Client: The target is a polyketide synthase dehydratase domain-containing protein from Xanthomonadaceae: MTDFTIPADHPCLPGHFPGQPIVPGVVVLDRVLAAIEARYGALGALRMPQVKFLQPLLPEQTARIELQPAADAPDAPPRWRFRVLRDDILIASGEVHPECRASAEAPAG

The starting antibody Fv, numbered sequentially along each chain, is: VH: EVQLQQSGAELVRAGSSVKMSCKASGYSFTNNNMNWVKQRPGQGLEWIGYIFTGTGKTKYNEKFKGKTTLTVDKSSSTAYMQLRSLTSEDSAVYFCARKYLTDTFTKLIYWGQGTTLTVSS VL: DISMTQGTSSLSARLGDRVTISCRASQDIHDSLNWYQQKPDGTVSLLIYYADNLESGVPSRFSGSGSGTDYSLTISTLEQEDIATYFCQQVVTLPRTFGGGTKLEIK

The two are predicted to dock like this:
Amino acid sequence: MTDFTIPADHPCLPGHFPGQPIVPGVVVLDRVLAAIEARYGALGALRMPQVKFLQPLLPEQTARIELQPAADAPDAPPRWRFRVLRDDILIASGEVHPECRASAEAPAG
Amino acid sequence: EVQLQQSGAELVRAGSSVKMSCKASGYSFTNNNMNWVKQRPGQGLEWIGYIFTGTGKTKYNEKFKGKTTLTVDKSSSTAYMQLRSLTSEDSAVYFCARKYLTDTFTKLIYWGQGTTLTVSS
Amino acid sequence: DISMTQGTSSLSARLGDRVTISCRASQDIHDSLNWYQQKPDGTVSLLIYYADNLESGVPSRFSGSGSGTDYSLTISTLEQEDIATYFCQQVVTLPRTFGGGTKLEIK
Repeated sequence: MTDFTIPADHPCLPGHFPGQPIVPGVVVLDRVLAAIEARYGALGALRMPQVKFLQPLLPEQTARIELQPAADAPDAPPRWRFRVLRDDILIASGEVHPECRASAEAPAG
Repeated sequence: EVQLQQSGAELVRAGSSVKMSCKASGYSFTNNNMNWVKQRPGQGLEWIGYIFTGTGKTKYNEKFKGKTTLTVDKSSSTAYMQLRSLTSEDSAVYFCARKYLTDTFTKLIYWGQGTTLTVSS
Repeated sequence: DISMTQGTSSLSARLGDRVTISCRASQDIHDSLNWYQQKPDGTVSLLIYYADNLESGVPSRFSGSGSGTDYSLTISTLEQEDIATYFCQQVVTLPRTFGGGTKLEIK
């Protein structure tokens, strides 16, 4: 799942009528992790050691996730670089690393 | 695999219009941005804009808004660029280019061979 | 608009030399930088994306580096087929912008 939109009535948004709600950064990152799991299968514990938020995401705006897997060695656990884009403009970027010794499990079946 | 075949060289008079084409062959034409890039002799590359081939939605570099019109014909897998009110500054090679898929990092992997436009007075 | 500056428009080198081509952005582009090669016949191809990722099929003598506003393309051992013009491009925002190009010639 590489595109996502947070609807205006989503419970993660501020409830104040006079403000303009902004999608929280943790919600954006949750969608990045979900995209990794959807594409690369269930993974163990993950870390996000570097994340930059460059621009806000508003409700009803569609964001697109770009993923680049990488490995430091052939037998190393994979890591990912990600970009989150709105209208082809970068709004967030960072890295996702697995925890050491995380178990690799087959997808639930 | 995607291949982009552009229309042939054009020699046109100043003040007129020209429409050039970029025909895609390969796996899928739709649901991707077709980008257009200008290169004047001895100069670098300028991004003109793109058209999303699925819906026809466009994004233009502001410098080219009003000069250019991007369109697609999905039935022939062909993207078009029309330039109007031609001047000598429009003399250039024009490329079409696209990325692989929408969910990969933004990069232009597929390039046409270029269409040379010469505008005469 | 984000301007991209390649400080050298023309560079001469000998076969076998290590060649480095620079590219500077007017603001932080967060590694969202691609490198393209244009051969003398006009053919354009992608070499490097996201600052340091080698595109499939590109020879390993090519590498990219840098961060923030300053980026480089390196050819570890120059070969005859590398005679071309090299362009950087930022893909952090619209409009997409290219550097002015660096033409690489044999000395």

Consultant: Every structure and binding effect described here is predicted by computation, not measured.

Client: Light D52, in CDR-L2, forms a salt bridge with target R81. What does D52M do?

Consultant: Predicted affinity decreases, and the complex has no reliable pose. Methionine cannot pair with arginine's charge, which probably explains the loss. The starting design remains the baseline.

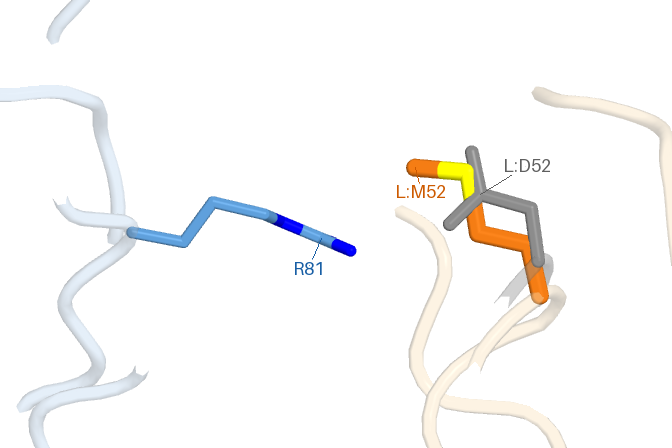
Light D52M beside target R81, with the old side chain gray, the new one orange and target residues blue. Only one of the repeated predictions is pictured each time, with dashes for its possible hydrogen bonds; the description keeps to bonds found in a majority of the models.

Client: Light S32, in CDR-L1, hydrogen-bonds to target R83. How about S32I?

Consultant: The predicted effect is strongly negative, with no dependable placement of the antibody. Isoleucine removes the hydroxyl and adds branched bulk, so the site may need something small and polar.

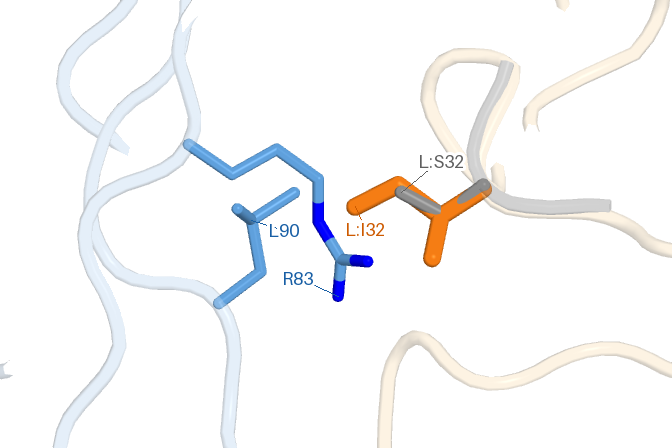
Light S32I laid onto the earlier pose, near target R83 and L90.

Client: Heavy T106, in CDR-H3, hydrogen-bonds to target E66 through side chain and backbone. Light R96, in CDR-L3, bonds to the backbone of target D88. What about heavy T106S with light R96K?

Consultant: Predicted affinity increases, making this the baseline. Light K96 forms a salt bridge with target D88, though heavy N33 loses its bond there. Heavy S106 only grazes the target, but its neighbors engage: the backbones of heavy L101 and F105 bond to target R64 and E66 respectively, and heavy T104 rests against E66. The smaller serine may let the loop settle, but either swap could be responsible.

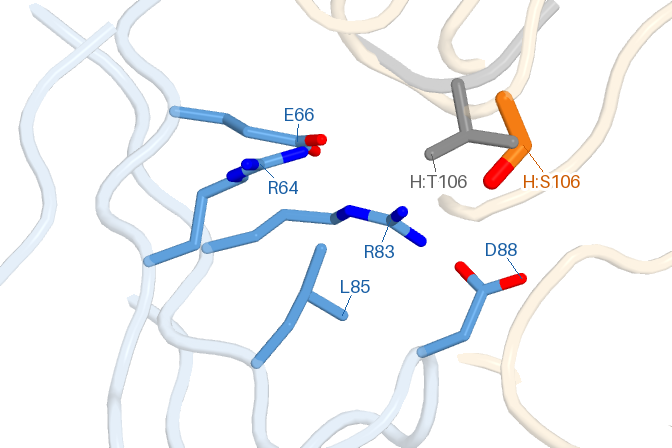
Heavy T106S among target R64, E66, R83 and D88.

Client: Next is heavy M34I with light Y50F. Heavy M34, in CDR-H1, has no stable target contact. Light Y50, in CDR-L2, lies against target Q68, R81 and R83, with a backbone bond to R81.

Consultant: The modelled interface improves, and both swaps join the baseline. Light F50 keeps the same contacts, so the hydroxyl looks dispensable, while heavy I34 also stays off the target. The contacts don't explain the gain.

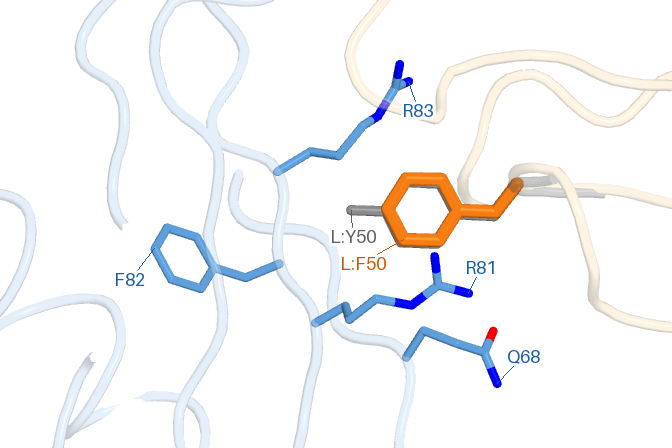
Light Y50F against target Q68, R81 and R83.

Client: Heavy S106 lightly brushes target E66, R83 and D88, while light F50 covers target Q68, R81 and R83. What happens with heavy S106V and light F50Y?

Consultant: Predicted affinity is much lower, and no convincing pose emerges. Tyrosine worked at light 50 earlier, so suspicion falls on valine, though it isn't tested alone. It resembles the original threonine in shape but has no hydroxyl for these charged surroundings.

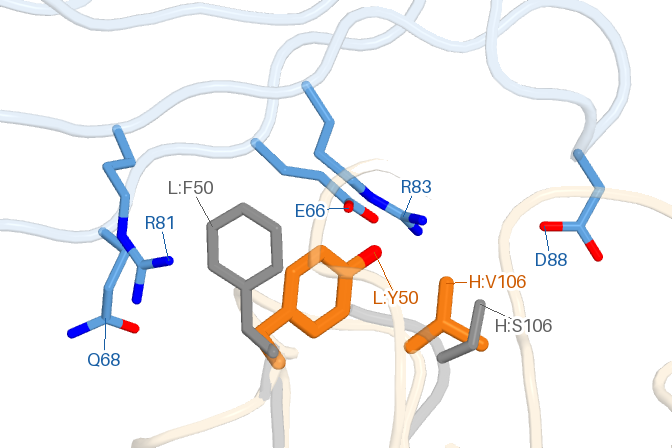
Light F50Y and heavy S106V laid onto the earlier pose, with target E66, Q68, R81, R83 and D88.

Client: Heavy K59, in CDR-H2, makes a salt bridge with target D87. Suppose heavy K59R accompanies light F50K, replacing the ring that lies on the target's arginines?

Consultant: That pair is predicted to weaken binding sharply, leaving the pose uncertain. Heavy K59R preserves charge, whereas light F50K brings a positive charge toward target R81 and R83. Repulsion is plausible, but the swaps aren't separated.

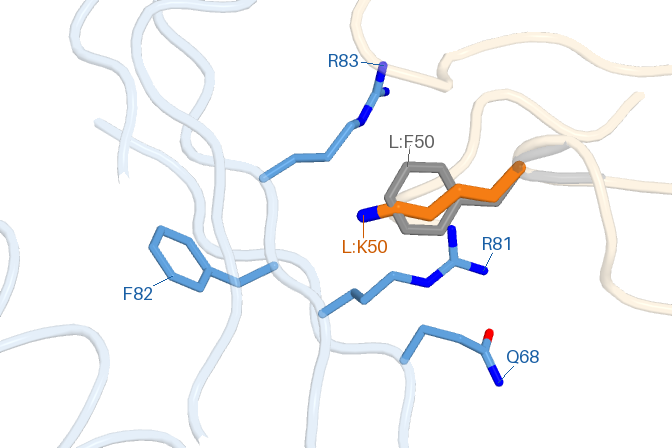
Light F50K laid onto the earlier pose, facing target Q68, R81 and R83.

Client: Light Y49 is a framework residue that touches and hydrogen-bonds to target Q68. And Y49K?

Consultant: The modelled interface deteriorates badly, and the antibody finds no trustworthy position. A flexible lysine probably cannot replace the ring's flat surface against the glutamine. Framework positions can matter too.

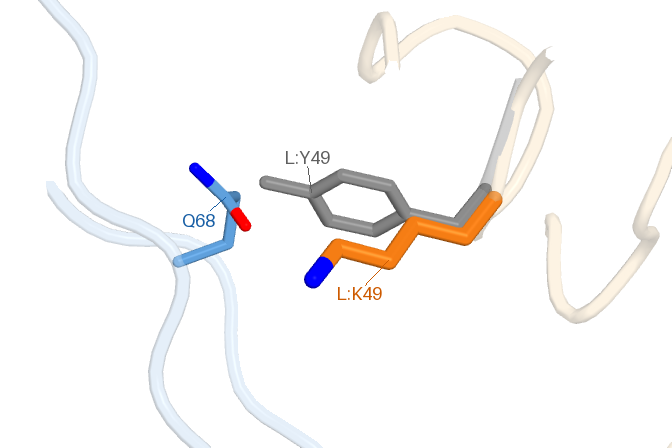
Light Y49K laid onto the earlier pose, next to target Q68.

Client: Light L94, in CDR-L3, makes only glancing contact with target D88. What does L94E give?

Consultant: A large decrease in predicted affinity. The glutamate sits close to the like charge of target D88. Light K96 loses its salt bridge there, and light F50 loses its backbone bond to target R81. Repulsion likely disturbs the wider interface, even from such a marginal position.

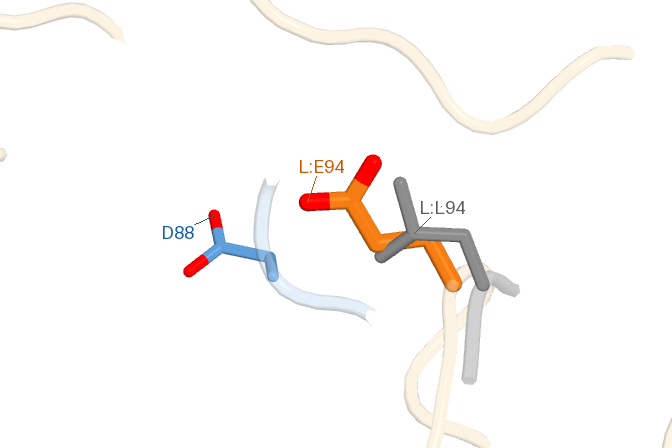
Light L94E beside target D88.

Client: Light S32 both bonds to and rests on target R83, and light T93, in CDR-L3, skims target I89. How does light S32W/T93V fare?

Consultant: Predicted affinity falls steeply, with no credible binding arrangement. Tryptophan may be too large for serine's place, consistent with the isoleucine result, although light T93V could contribute.

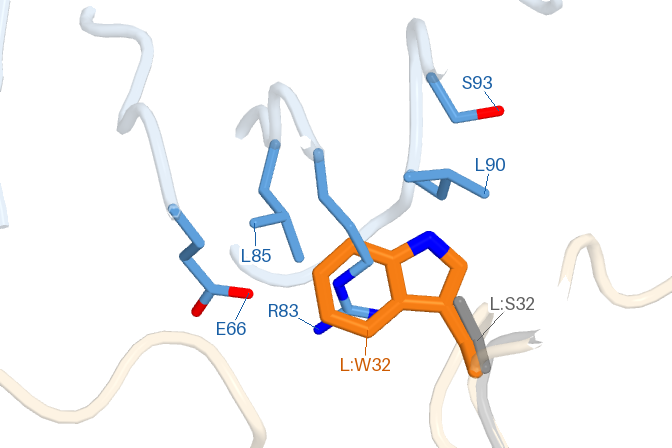
Light S32W laid onto the earlier pose, near target E66, R83 and L90.

Client: Heavy F105 sits against target E66, L67, Q68 and R83, and its backbone bonds to E66. What if heavy F105T is combined with light S32D, at the serine that bonds to target R83?

Consultant: The predicted effect is heavily negative, and the pose is unresolved. Threonine probably cannot cover the ring's broad patch. Aspartate might seem a natural partner for arginine, but if it helps at all, it doesn't rescue this design.

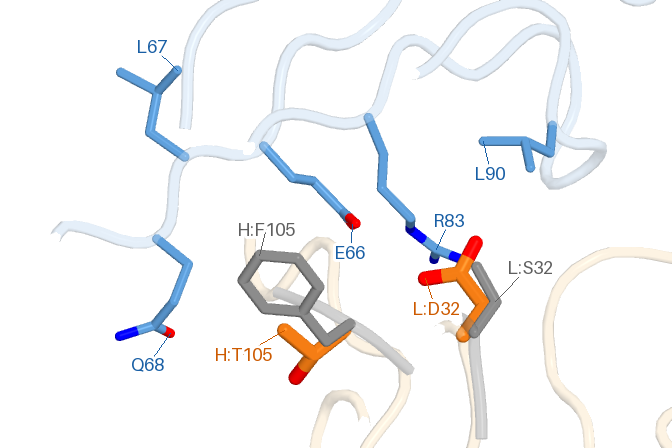
Heavy F105T and light S32D laid onto the earlier pose, with target E66, L67, Q68 and R83.

Client: Consider light F50M/D52N. These replace the ring on target Q68, R81 and R83, and the aspartate paired with R81.

Consultant: Predicted affinity is lower. Light M50 keeps the backbone bond to target R81 but packs only against R83, and light N52 offers R81 a hydrogen bond in place of the salt bridge. Light N53 loses its bond to target Q68, while heavy S106 gains one to target R83. Reduced coverage and lost charge pairing may both cost something.

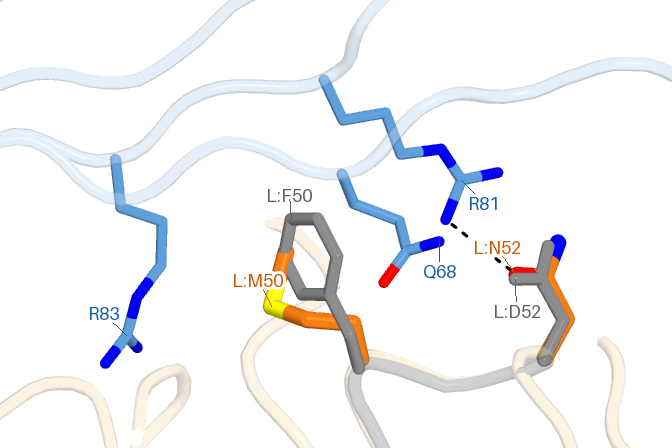
Light F50M/D52N with target Q68, R81 and R83.

Client: Heavy T104 leans on target E66, and heavy F105 spans target E66 through Q68, plus R83. What comes of heavy T104R/F105D?

Consultant: It is predicted to weaken binding greatly, and no clear pose remains. Arginine could in principle pair with target E66, but aspartate removes the ring and may repel that same glutamate. Both designs lacking heavy F105 fare poorly in the predictions, though each carries another swap.

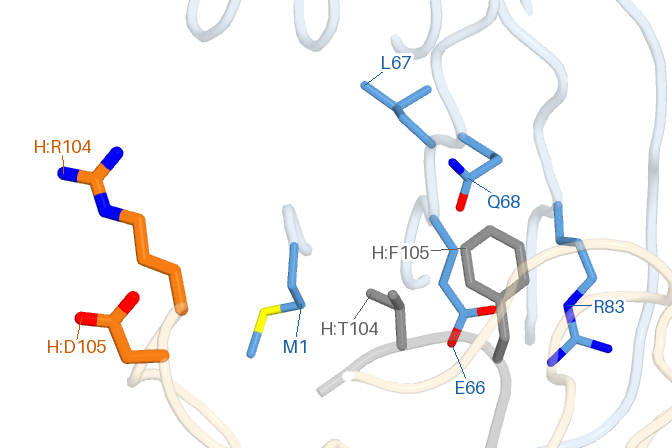
Heavy T104R/F105D laid onto the earlier pose, near target E66, L67, Q68 and R83.

Client: Heavy S106 just reaches target E66, R83 and D88, and light D52 pairs with target R81. What about heavy S106Y with light D52G?

Consultant: Predicted affinity drops a long way, without a well-defined complex. Tyrosine may crowd a place that accepts serine or threonine, and glycine gives up the salt bridge. Either could account for it.

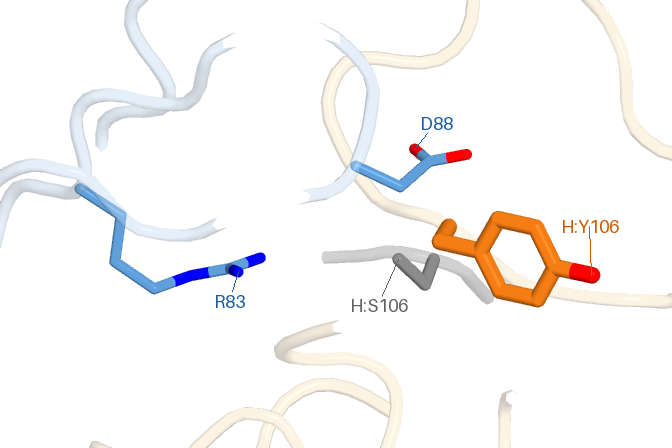
Heavy S106Y near target R83 and D88.

Client: Heavy Y50, in CDR-H2, touches and hydrogen-bonds to target D88, and the backbone of heavy L101 bonds to target R64. How is heavy Y50L/L101D?

Consultant: The modelled interface deteriorates, and the pose shifts. Heavy L50 still touches target D88 but cannot bond through its side chain, and heavy D101 merely grazes target T2 instead of pairing with R64. Heavy N31, N33 and F52 pick up contacts with target R64, D88 and D87 respectively. These apparently fail to compensate, as heavy T104's packing and F105's backbone bond at target E66 also disappear.

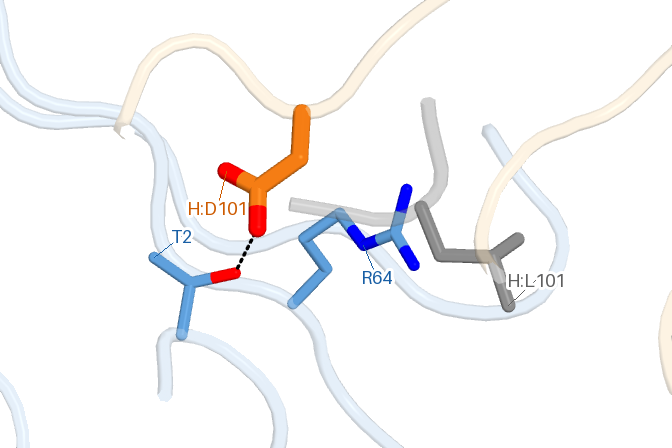
Heavy L101D near target T2 and R64, with the old binder laid onto the new pose.

Client: Light K96 has a salt bridge with target D88. What does K96R, restoring the starting residue, do?

Consultant: Predicted affinity is higher, so this becomes the baseline. Light R96 bonds to the backbone of target D88, heavy S106 gains a bond to target R83, and light F50 loses its backbone bond to target R81. Arginine's reach may suit the site better than lysine's. This also suggests that the earlier paired gain came from heavy T106S, though the background has since changed.

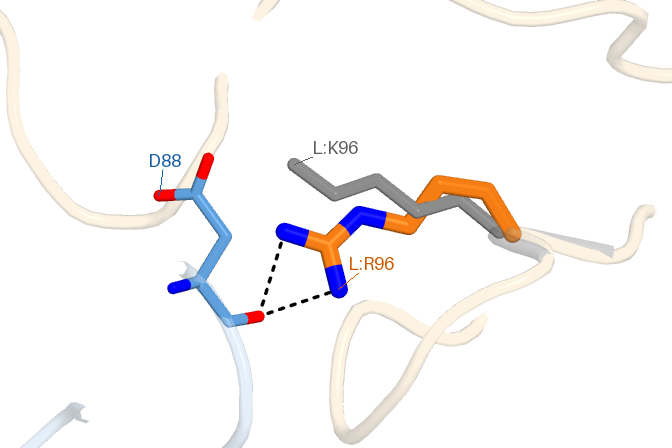
Light K96R beside target D88.

Client: Which design is best overall?

Consultant: This last one, carrying heavy M34I/T106S and light Y50F. Its predicted affinity is much higher than the start's, and its interface is modelled with confidence.

Its sequence is: VH: EVQLQQSGAELVRAGSSVKMSCKASGYSFTNNNINWVKQRPGQGLEWIGYIFTGTGKTKYNEKFKGKTTLTVDKSSSTAYMQLRSLTSEDSAVYFCARKYLTDTFSKLIYWGQGTTLTVSS VL: DISMTQGTSSLSARLGDRVTISCRASQDIHDSLNWYQQKPDGTVSLLIYFADNLESGVPSRFSGSGSGTDYSLTISTLEQEDIATYFCQQVVTLPRTFGGGTKLEIK

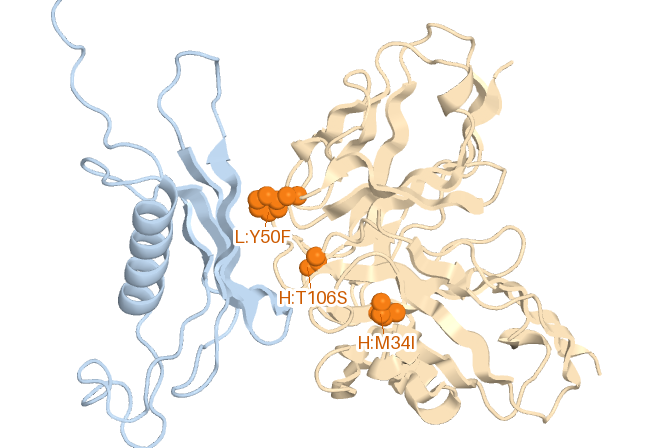
The final complex, with the target pale blue, the binder pale orange and side chains that differ from the start as orange spheres.

Client: So what does this target want from a binder?

Consultant: The predictions favor aromatic rings across its strands: heavy F105 over target E66 through Q68 and R83, and light F50 over Q68, R81 and R83, with light Y49 retained alongside. They favor an acid at light 52 for target R81, and small hydroxyl-bearing serines at light 32 and heavy 106 for target R83.

At the target's D88 loop, they favor hydrogen-bond donors, heavy Y50 and light R96. The final model also pairs light D28 and D31 with target K52 and R81 respectively, and sets light H30 and V92 against target L90, though no swap tests these.

They argue against bulky or nonpolar replacements for those serines, lysine at light 49 or 50, an acid at light 94, and giving up the rings or light D52's charge. The evidence is firmest where a swap stands alone, at light 32, 49, 52, 94 and 96.